# Designing a minibinder for a winged helix-turn-helix protein

The target was the ArnR1-like winged helix-turn-helix domain-containing protein from a Thorarchaeota archaeon.

Target sequence: MSEKEKLYKAIERAGLGDGLIGRSHGLILEALTTGDFCKSEIFDKVKGKNYLTAPQQVIRATDQLVEIGAVKAVGKRKTEYAEIGEEEEVYSITDRGRILLEDLRAKFSTFER

Starting binder: SELEEKFRKIYNYVRFMFFLKKAKELSSSSSPSSDEEEDPAYDEFFEEIKDEIYEAAKKEFEKLLNN

The two are predicted to dock like this:
Amino acid sequence: MSEKEKLYKAIERAGLGDGLIGRSHGLILEALTTGDFCKSEIFDKVKGKNYLTAPQQVIRATDQLVEIGAVKAVGKRKTEYAEIGEEEEVYSITDRGRILLEDLRAKFSTFER
Amino acid sequence: SELEEKFRKIYNYVRFMFFLKKAKELSSSSSPSSDEEEDPAYDEFFEEIKDEIYEAAKKEFEKLLNN
């Protein structure tokens, strides 16, 4: 089974096939082509590029990308700020994620709104 | 100014981390929705804690200034 076939079966199994993978996912995947980042760093990179890049959307979209195998957790990073003091998972784009990004680029002329 | 931009970065990071904690508390309520749909629970959450976010960000910013 090809990686593209595996991708779309994973999307269907996750219930994400009816337009639920969109511009926010594209932005996250593009950010992750430049390095491995945690959710807060992804948010900083995508904030302002889409009118719907609120924190909860980045969190949700990143988790959805993990669920379908487009992104994977590769480590942890400690927060710099004591008042909110949490570790964050660090994420990396997968080969499946690169296939999804190419398909999203074909579907959308831009991910920015 | 440079100081305003530093505060904005700290504020946005602190705000994000509060939402990340909230998301962990609501993990059982995640359901598929459109990529662009708002979630009223997070809007209500923000209104409840926006002053706390600001004060936490202010504390972190003041530590930066005193360093």
């Amino acid at each position: 089974m090809s990686e593209k076939e595996k991708l779309y079966k994973a999307i269907e199994r996750a219930g994400l096939g009816d337009g639920l993978i969109g511009r926010s996912h594209g932005l996250i995947l593009e950010a992750l082509t430049t390095g491995d980042f945690c959710k807060s760093e992804i948010f900083d990179k995508v904030k302002g590029k889409n009118y719907l890049t609120a924190p909860q959307q980045v969190i949700r979209a990143t988790d959805q990308l993990v669920e379908i195998g487009a992104v994977k957790a590769v480590g942890k990073r400690k927060t710099e700020y004591a008042e909110i003091g949490e570790e964050e998972e660090v994420y990396s784009i997968t080969d499946r994620g690169r296939i999804l990004l190419e398909d999203l680029r074909a579907k959308f002329s831009t991910f920015e709104r | 100014s440079e100081l305003e931009e530093k505060f904005r970065k700290i504020y946005n990071y602190v705000r994000f981390m509060f939402f990340l904690k909230k998301a962990k508390e609501l993990s059982s309520s995640s359901s598929p929705s459109s990529d662009e749909e708002e979630d009223p629970a997070y809007d209500e959450f923000f209104e409840e804690i926006k002053d706390e976010i600001y004060e936490a960000a202010k504390k972190e910013f003041e530590k930066l200034l005193n360093n």

All structures and binding effects were computed rather than measured.

## The first helix and its supporting contacts

The first variant combined Y13→E, F16→M and L20→Y in binder helix 1 with D35→G in helix 2. On the target, Y13 had touched S40, T79, Y81 and I84, while F16 had nestled among K39, S40, F43, P55, V58 and I59. Binder L20 had met target I59 and E88, and D35 had hydrogen-bonded to target R23, S24 and R60. In the prediction, these swaps seemed to hurt binding badly, so the starting design remained the current lead. No reliable complex emerged. Lost aromatic packing was a plausible cause, though no single swap could be blamed.

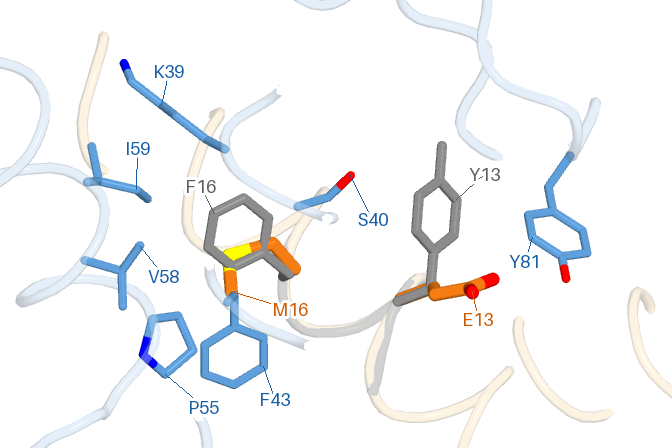
F16→M and Y13→E overlaid on the earlier pose near target F43, P55 and Y81, with old side chains gray, new ones orange and target residues blue. Throughout, dashed lines are the polar contacts of just the one model drawn; the discussion ignores those that don't recur across predictions.

A23→V enlarged a helix 1 alanine that rested on target I59. With the current lead as the baseline, predicted affinity stayed about level, and the swap was not kept. Valine reached target Q56 as well as I59, but the extra packing apparently added little here.

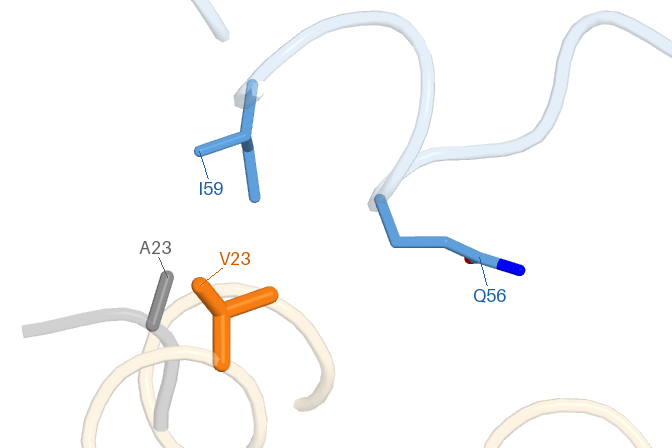
A23→V beside target Q56 and I59.

F19→H replaced a helix 1 ring that lay against target P55 and Q56. Against the current lead, modelled binding came out far worse. The binder could not be placed with confidence. Histidine, being smaller and more polar, probably made a poor cover for the nonpolar proline ring.

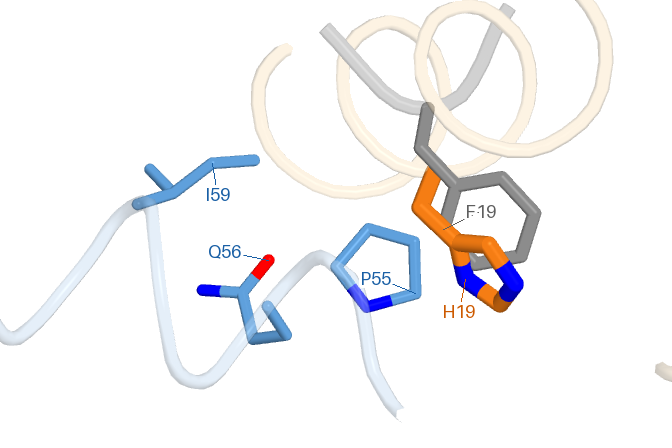
F19→H beside target P55, Q56 and I59.

E44→K and E60→Q removed two acids from helix 2. E44 had no stable partner, whereas E60 sat near the like charge of target E83. Incorporating the pair was predicted to leave affinity essentially unaltered, and it was set aside. Q60 only grazed target E83 and I84, and relieving the repulsion did not appear to be enough.

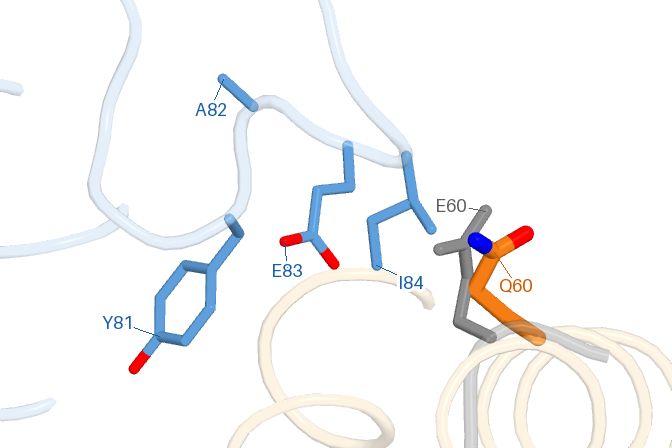
E60→Q near target Y81, A82, E83 and I84.

The next variant joined F19→W with P32→A in the binder's loop and D35→P and Y42→M in helix 2. F19 and Y42 had both leaned on target Q56, P32 had brushed target L20, and D35 had bonded around target S24. The set seemed to hurt computed binding and was dropped. Without a dependable pose, tryptophan's bulk, proline's backbone constraint and the loss of the tyrosine all remained possible causes.

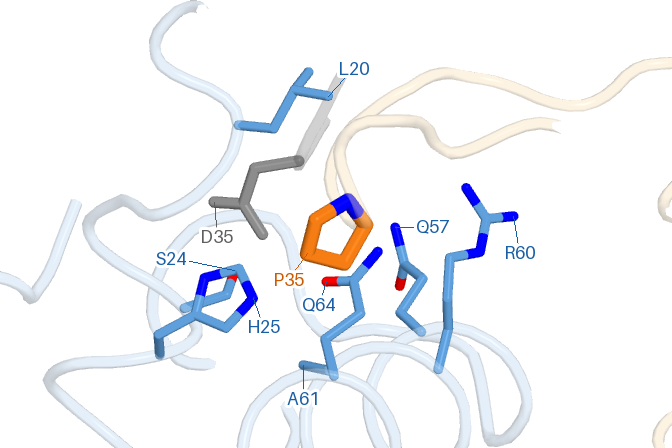
D35→P near target S24, H25 and R60.

E60→Y put an aromatic ring in place of the binder acid near target E83. Relative to the current lead, it sharply lowered predicted affinity. The resulting pose was too uncertain to explain why. Glutamine had been tolerated here, so the ring's bulk was a likelier cause than the lost charge.

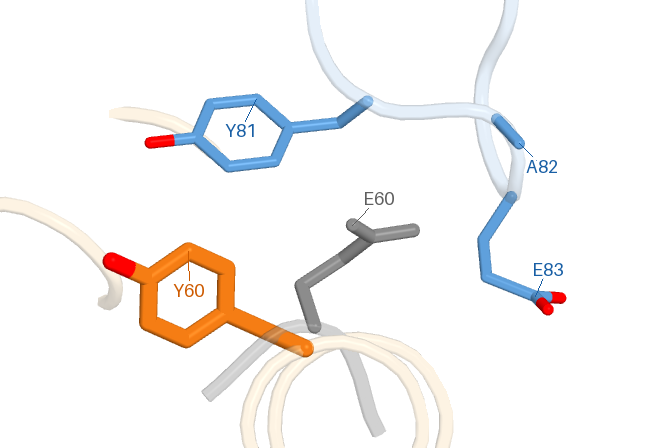
E60→Y overlaid on the earlier pose near target Y81, A82 and E83.

## Around the end of the first helix and the loop

L20→E and K24→E added acids to helix 1, where L20 had packed against target I59 and E88 and K24 had skimmed target E86. Predicted binding was roughly equivalent to that of the current lead, which stayed in place. Binder E20 lost the packing and sat near the like charge of target E88, suggesting that this position contributed little.

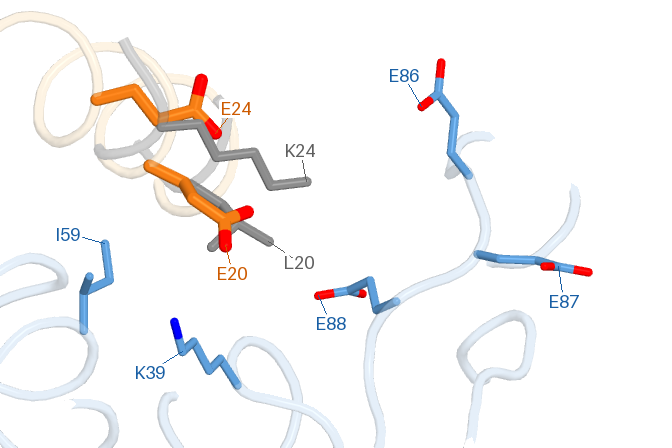
L20→E and K24→E near target I59, E86 and E88.

K24→E was then paired with S33→L, which replaced a loop serine hydrogen-bonded to target R60. Incorporating both was not expected to alter affinity appreciably, and neither was kept. E24 had no lasting contact, and L33 only brushed target L20 and R60. Binder D35 lost its backbone bond to target R60, and binder R8 approached the like charge of target K47. Those bonds to R60 therefore looked dispensable.

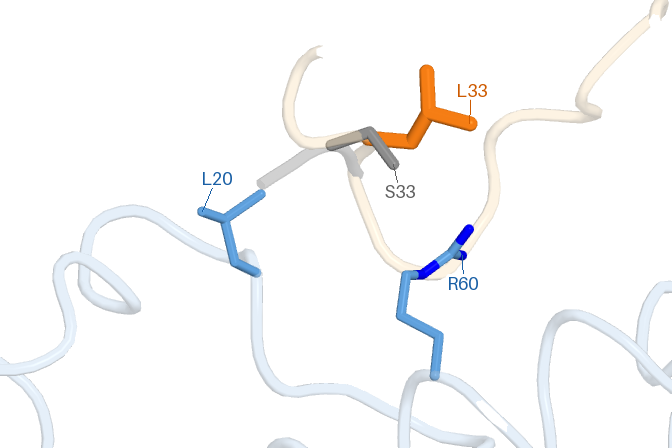
S33→L near target L20 and R60.

F16→R, M17→L, P32→G and D35→G came together. F16 had filled the patch around target F43, M17 had rested on target E88, P32 had grazed target L20, and D35 had bonded to target S24. In the model, the combination seemed to hurt binding severely. No trustworthy pose was found. A charge in the largely nonpolar F16 site was a likely liability, although two glycines might also have loosened the backbone.

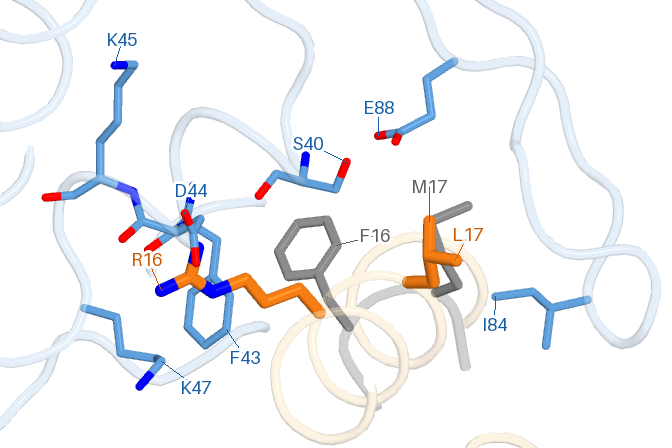
F16→R and M17→L overlaid on the earlier pose near target S40, F43, D44 and E88.

Another variant carried F16→L, M17→Q, F19→L and K59→N. Both phenylalanines had contacted target P55 and M17 had met target E88, while K59 in helix 2 had no regular partner. Compared with the current lead, predicted binding was worse. The binder's placement was uncertain. Since leucine is also hydrophobic, ring size or shape may have mattered, but the other swaps clouded that inference.

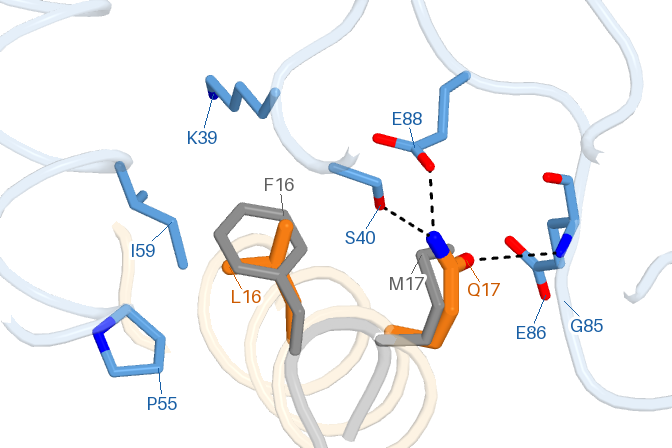
F16→L and M17→Q near target K39, P55, I59 and E88.

E36→D shortened an acid early in helix 2 that touched target L52 and formed a salt bridge with target R113. Incorporating it made little difference to computed affinity, and it was not adopted. Aspartate held neither contact, which implied that neither was essential.

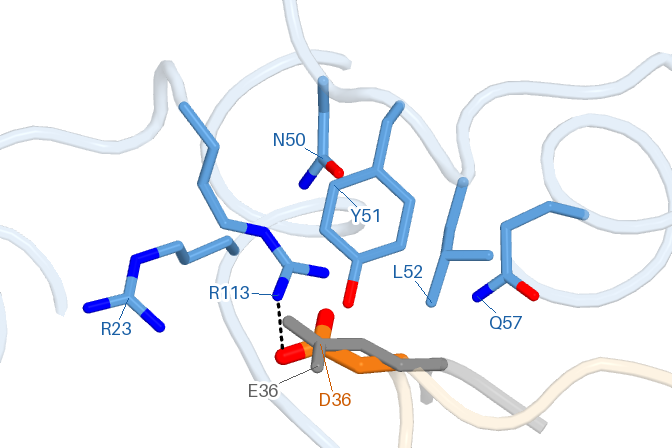
E36→D near target L52 and R113.

M17→H changed the helix 1 residue lying against target E88. The swap seemed not to matter for predicted binding and was left behind. Histidine kept the packing and added a hydrogen bond to E88, perhaps only repaying the cost of stripping water from the two polar groups.

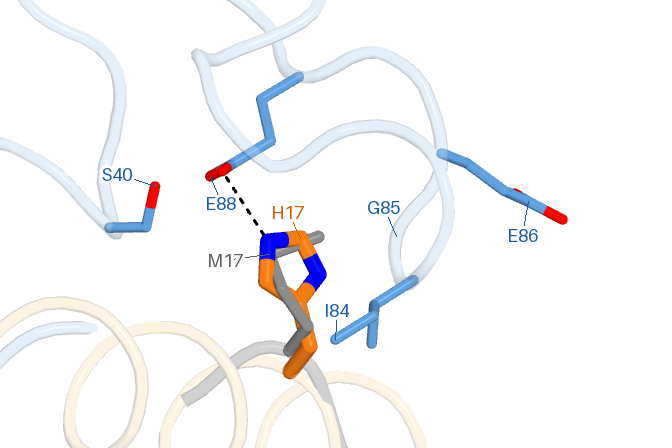
M17→H near target I84, E86 and E88.

P32→R replaced the loop proline that lightly touched target L20. Modelled affinity stayed near the baseline of the current lead, so the proline was retained. Arginine merely skimmed target L20 and Q64. Elsewhere, binder R15 gained packing on target F43, binder R8 neared target K47, and binder D35 lost its backbone bond to target R60. These shifts were apparently minor or offsetting.

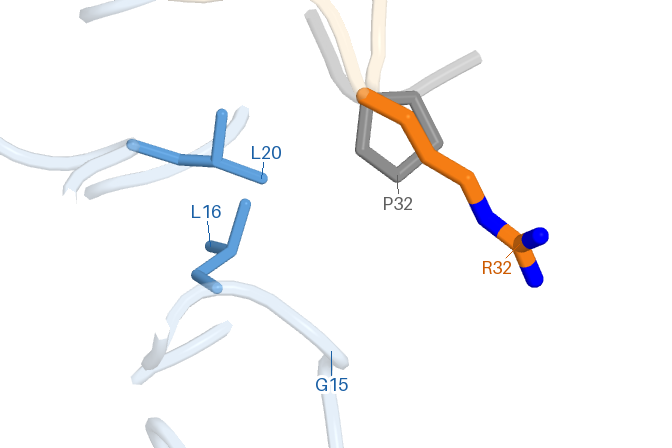
P32→R near target G15, L16 and L20.

## Side chains flanking the aromatic patch

R15→E and D35→A were combined with the earlier pair, E44→K and E60→Q. R15 in helix 1 had rested on target P55, and D35 had bonded to target R23, S24 and R60. E44 had been free, and E60 had faced target E83. Against the current lead, predicted binding was better, and all four swaps were carried forward.

Binder E15 packed against target F43 and P55 and formed a salt bridge with K47. Q60 settled onto target Y81 and I84, while A35 just grazed target G19 and L20. Target D44 gained a salt bridge from binder K9 and a hydrogen bond from binder N12, and a backbone hydrogen bond linked binder F19 to target Q56. Binder A23 and Y42 lost their packing on target I59 and Q56, respectively. The charge reversal beside K47 was an attractive explanation, but it was never tested alone.

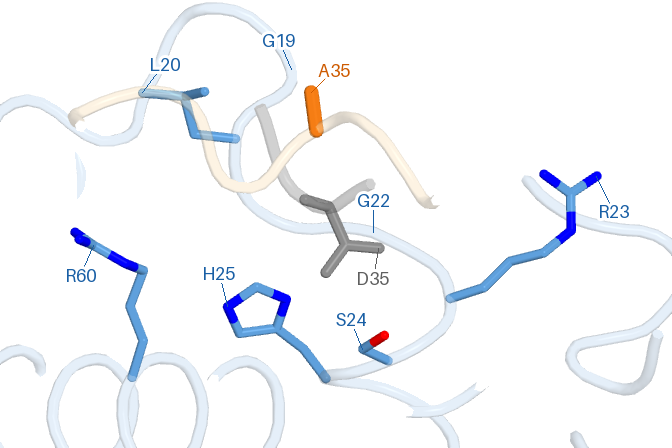
D35→A near target G19, L20, S24 and R60.

P40→A and L64→K both lay in helix 2, where P40 had no persistent contact and L64 leaned on target Y81. Incorporating them was predicted to boost affinity, and this variant became the current lead. A40 remained free, and K64 lightly touched target E80, Y81 and E83. Binder E38 and D39 gained salt bridges to target R60, Y42 moved from target A54 and P55 back to Q56, and F19 lost its backbone bond. Removing proline may have let the helix settle, or lysine may have suited the acidic target loop.

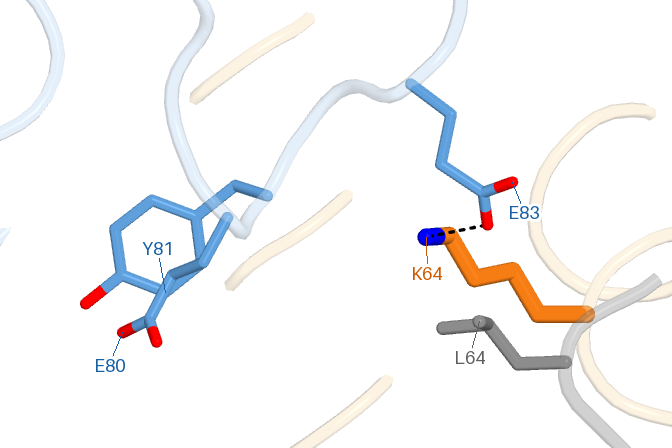
L64→K beside target E80, Y81 and E83.

K9→L, Y13→K, D39→E and Y42→K altered both helices. K9 and D39 had formed salt bridges with target D44 and R60, respectively. Y13 had packed against target S40 and Y81, and Y42 against target Q56. The swaps seemed to hurt modelled binding greatly and were discarded. No convincing pose remained, but losing two rings and the lysine's charge pairing could have been responsible.

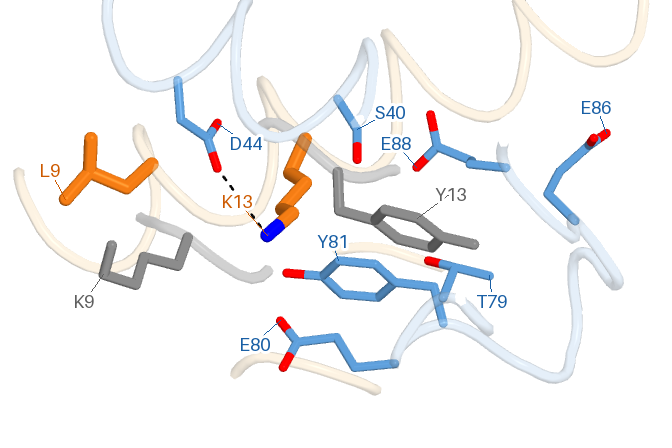
Y13→K and K9→L near target S40, D44 and Y81.

K9→M, Y11→Q, E15→L and Y42→T followed. K9 had paired with target D44 and E15 with target K47, which Y11 in helix 1 also brushed, while Y42 had lain on target Q56. With the current lead as the baseline, predicted affinity fell steeply. The complex could not be modelled reliably. Neither methionine nor leucine could keep a salt bridge, a plausible cost that was inseparable from the loss of the tyrosines.

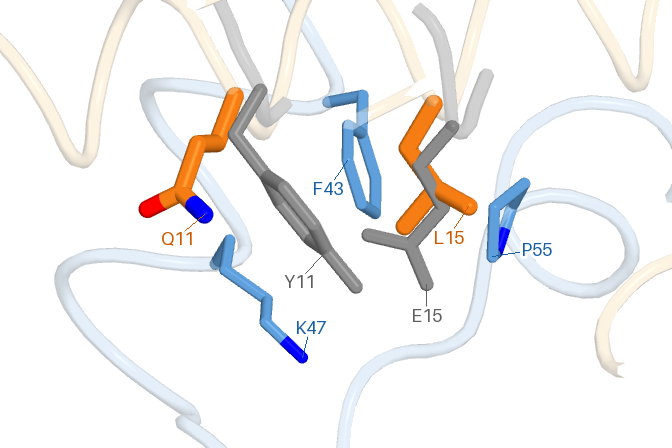
E15→L and Y11→Q near target F43, K47 and P55.

K6→L changed a helix 1 lysine with no consistent target contact. Compared with the current lead, computed binding was far worse. Leucine made no steady contact either, yet binder K9's salt bridge to target D44 gave way to simple packing. Binder D39 lost its bridge to target R60, and Y42 came off target Q56. The effect appeared indirect, and local contacts did not explain it.

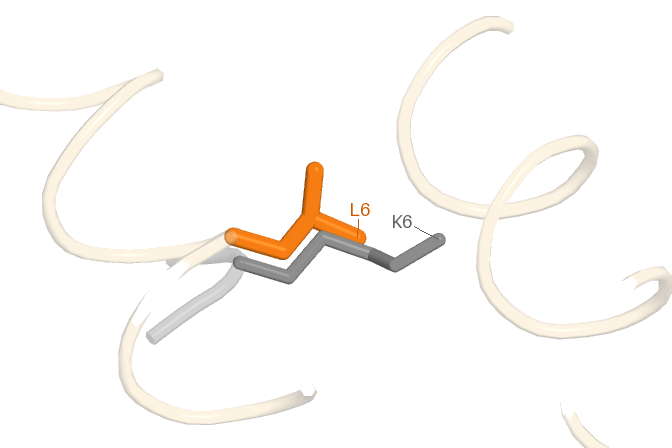
K6→L, with no target residue close enough to be drawn.

A23→V was tried again, now that the alanine only grazed target I59. Incorporating it was predicted to boost affinity, and it was kept. Valine packed against I59, binder D39 gained packing and a hydrogen bond with target Q57, and binder F16 lost contact with target V58. The larger side chain probably closed a gap that had been absent in the starting design, where alanine already reached I59.

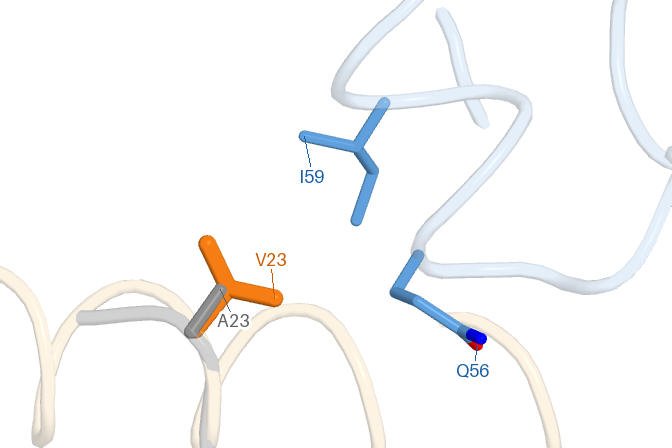
A23→V with target Q56 and I59.

## The interface as a whole

That variant was the best overall, with a confidently modelled interface and far better predicted binding than the start. It carried R15→E, A23→V, D35→A, P40→A, E44→K, E60→Q and L64→K.

Final binder: SELEEKFRKIYNYVEFMFFLKKVKELSSSSSPSSAEEEDAAYDKFFEEIKDEIYEAAKKQFEKKLNN

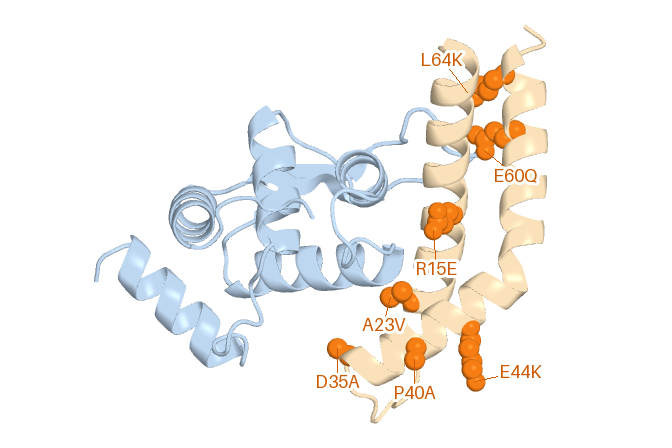
The final complex, with the target pale blue, the binder pale orange and side chains that differ from the start as orange spheres.

The predictions favored an aromatic face on binder helix 1: Y13 against target S40 and Y81, F16 among target F43, P55 and I59, and F19 over target P55 and Q56. Only F19 was tested alone, but every variant that changed any of the three fared worse. A small branched hydrophobe at position 23 extended this face once the surrounding contacts had shifted.

Around that face, the models favored complementary polar groups. These were lysine at 9 for target D44, glutamate at 15 for target K47, and asparagine at 12 bonding to both. On helix 2, acids at 38 and 39 met target R60, and Y42 covered target Q56. Binder positions 17, 20, 24, 32, 33 and 36 accepted some swaps without predicted gain, and the hydrogen bonds of D35 could be given up.

The predictions argued against replacing the central aromatics, placing tyrosine at 60, or making sets of swaps that removed the helix 1 salt bridges. They also favored keeping lysine over leucine at binder position 6, even though it made no steady contact with the target.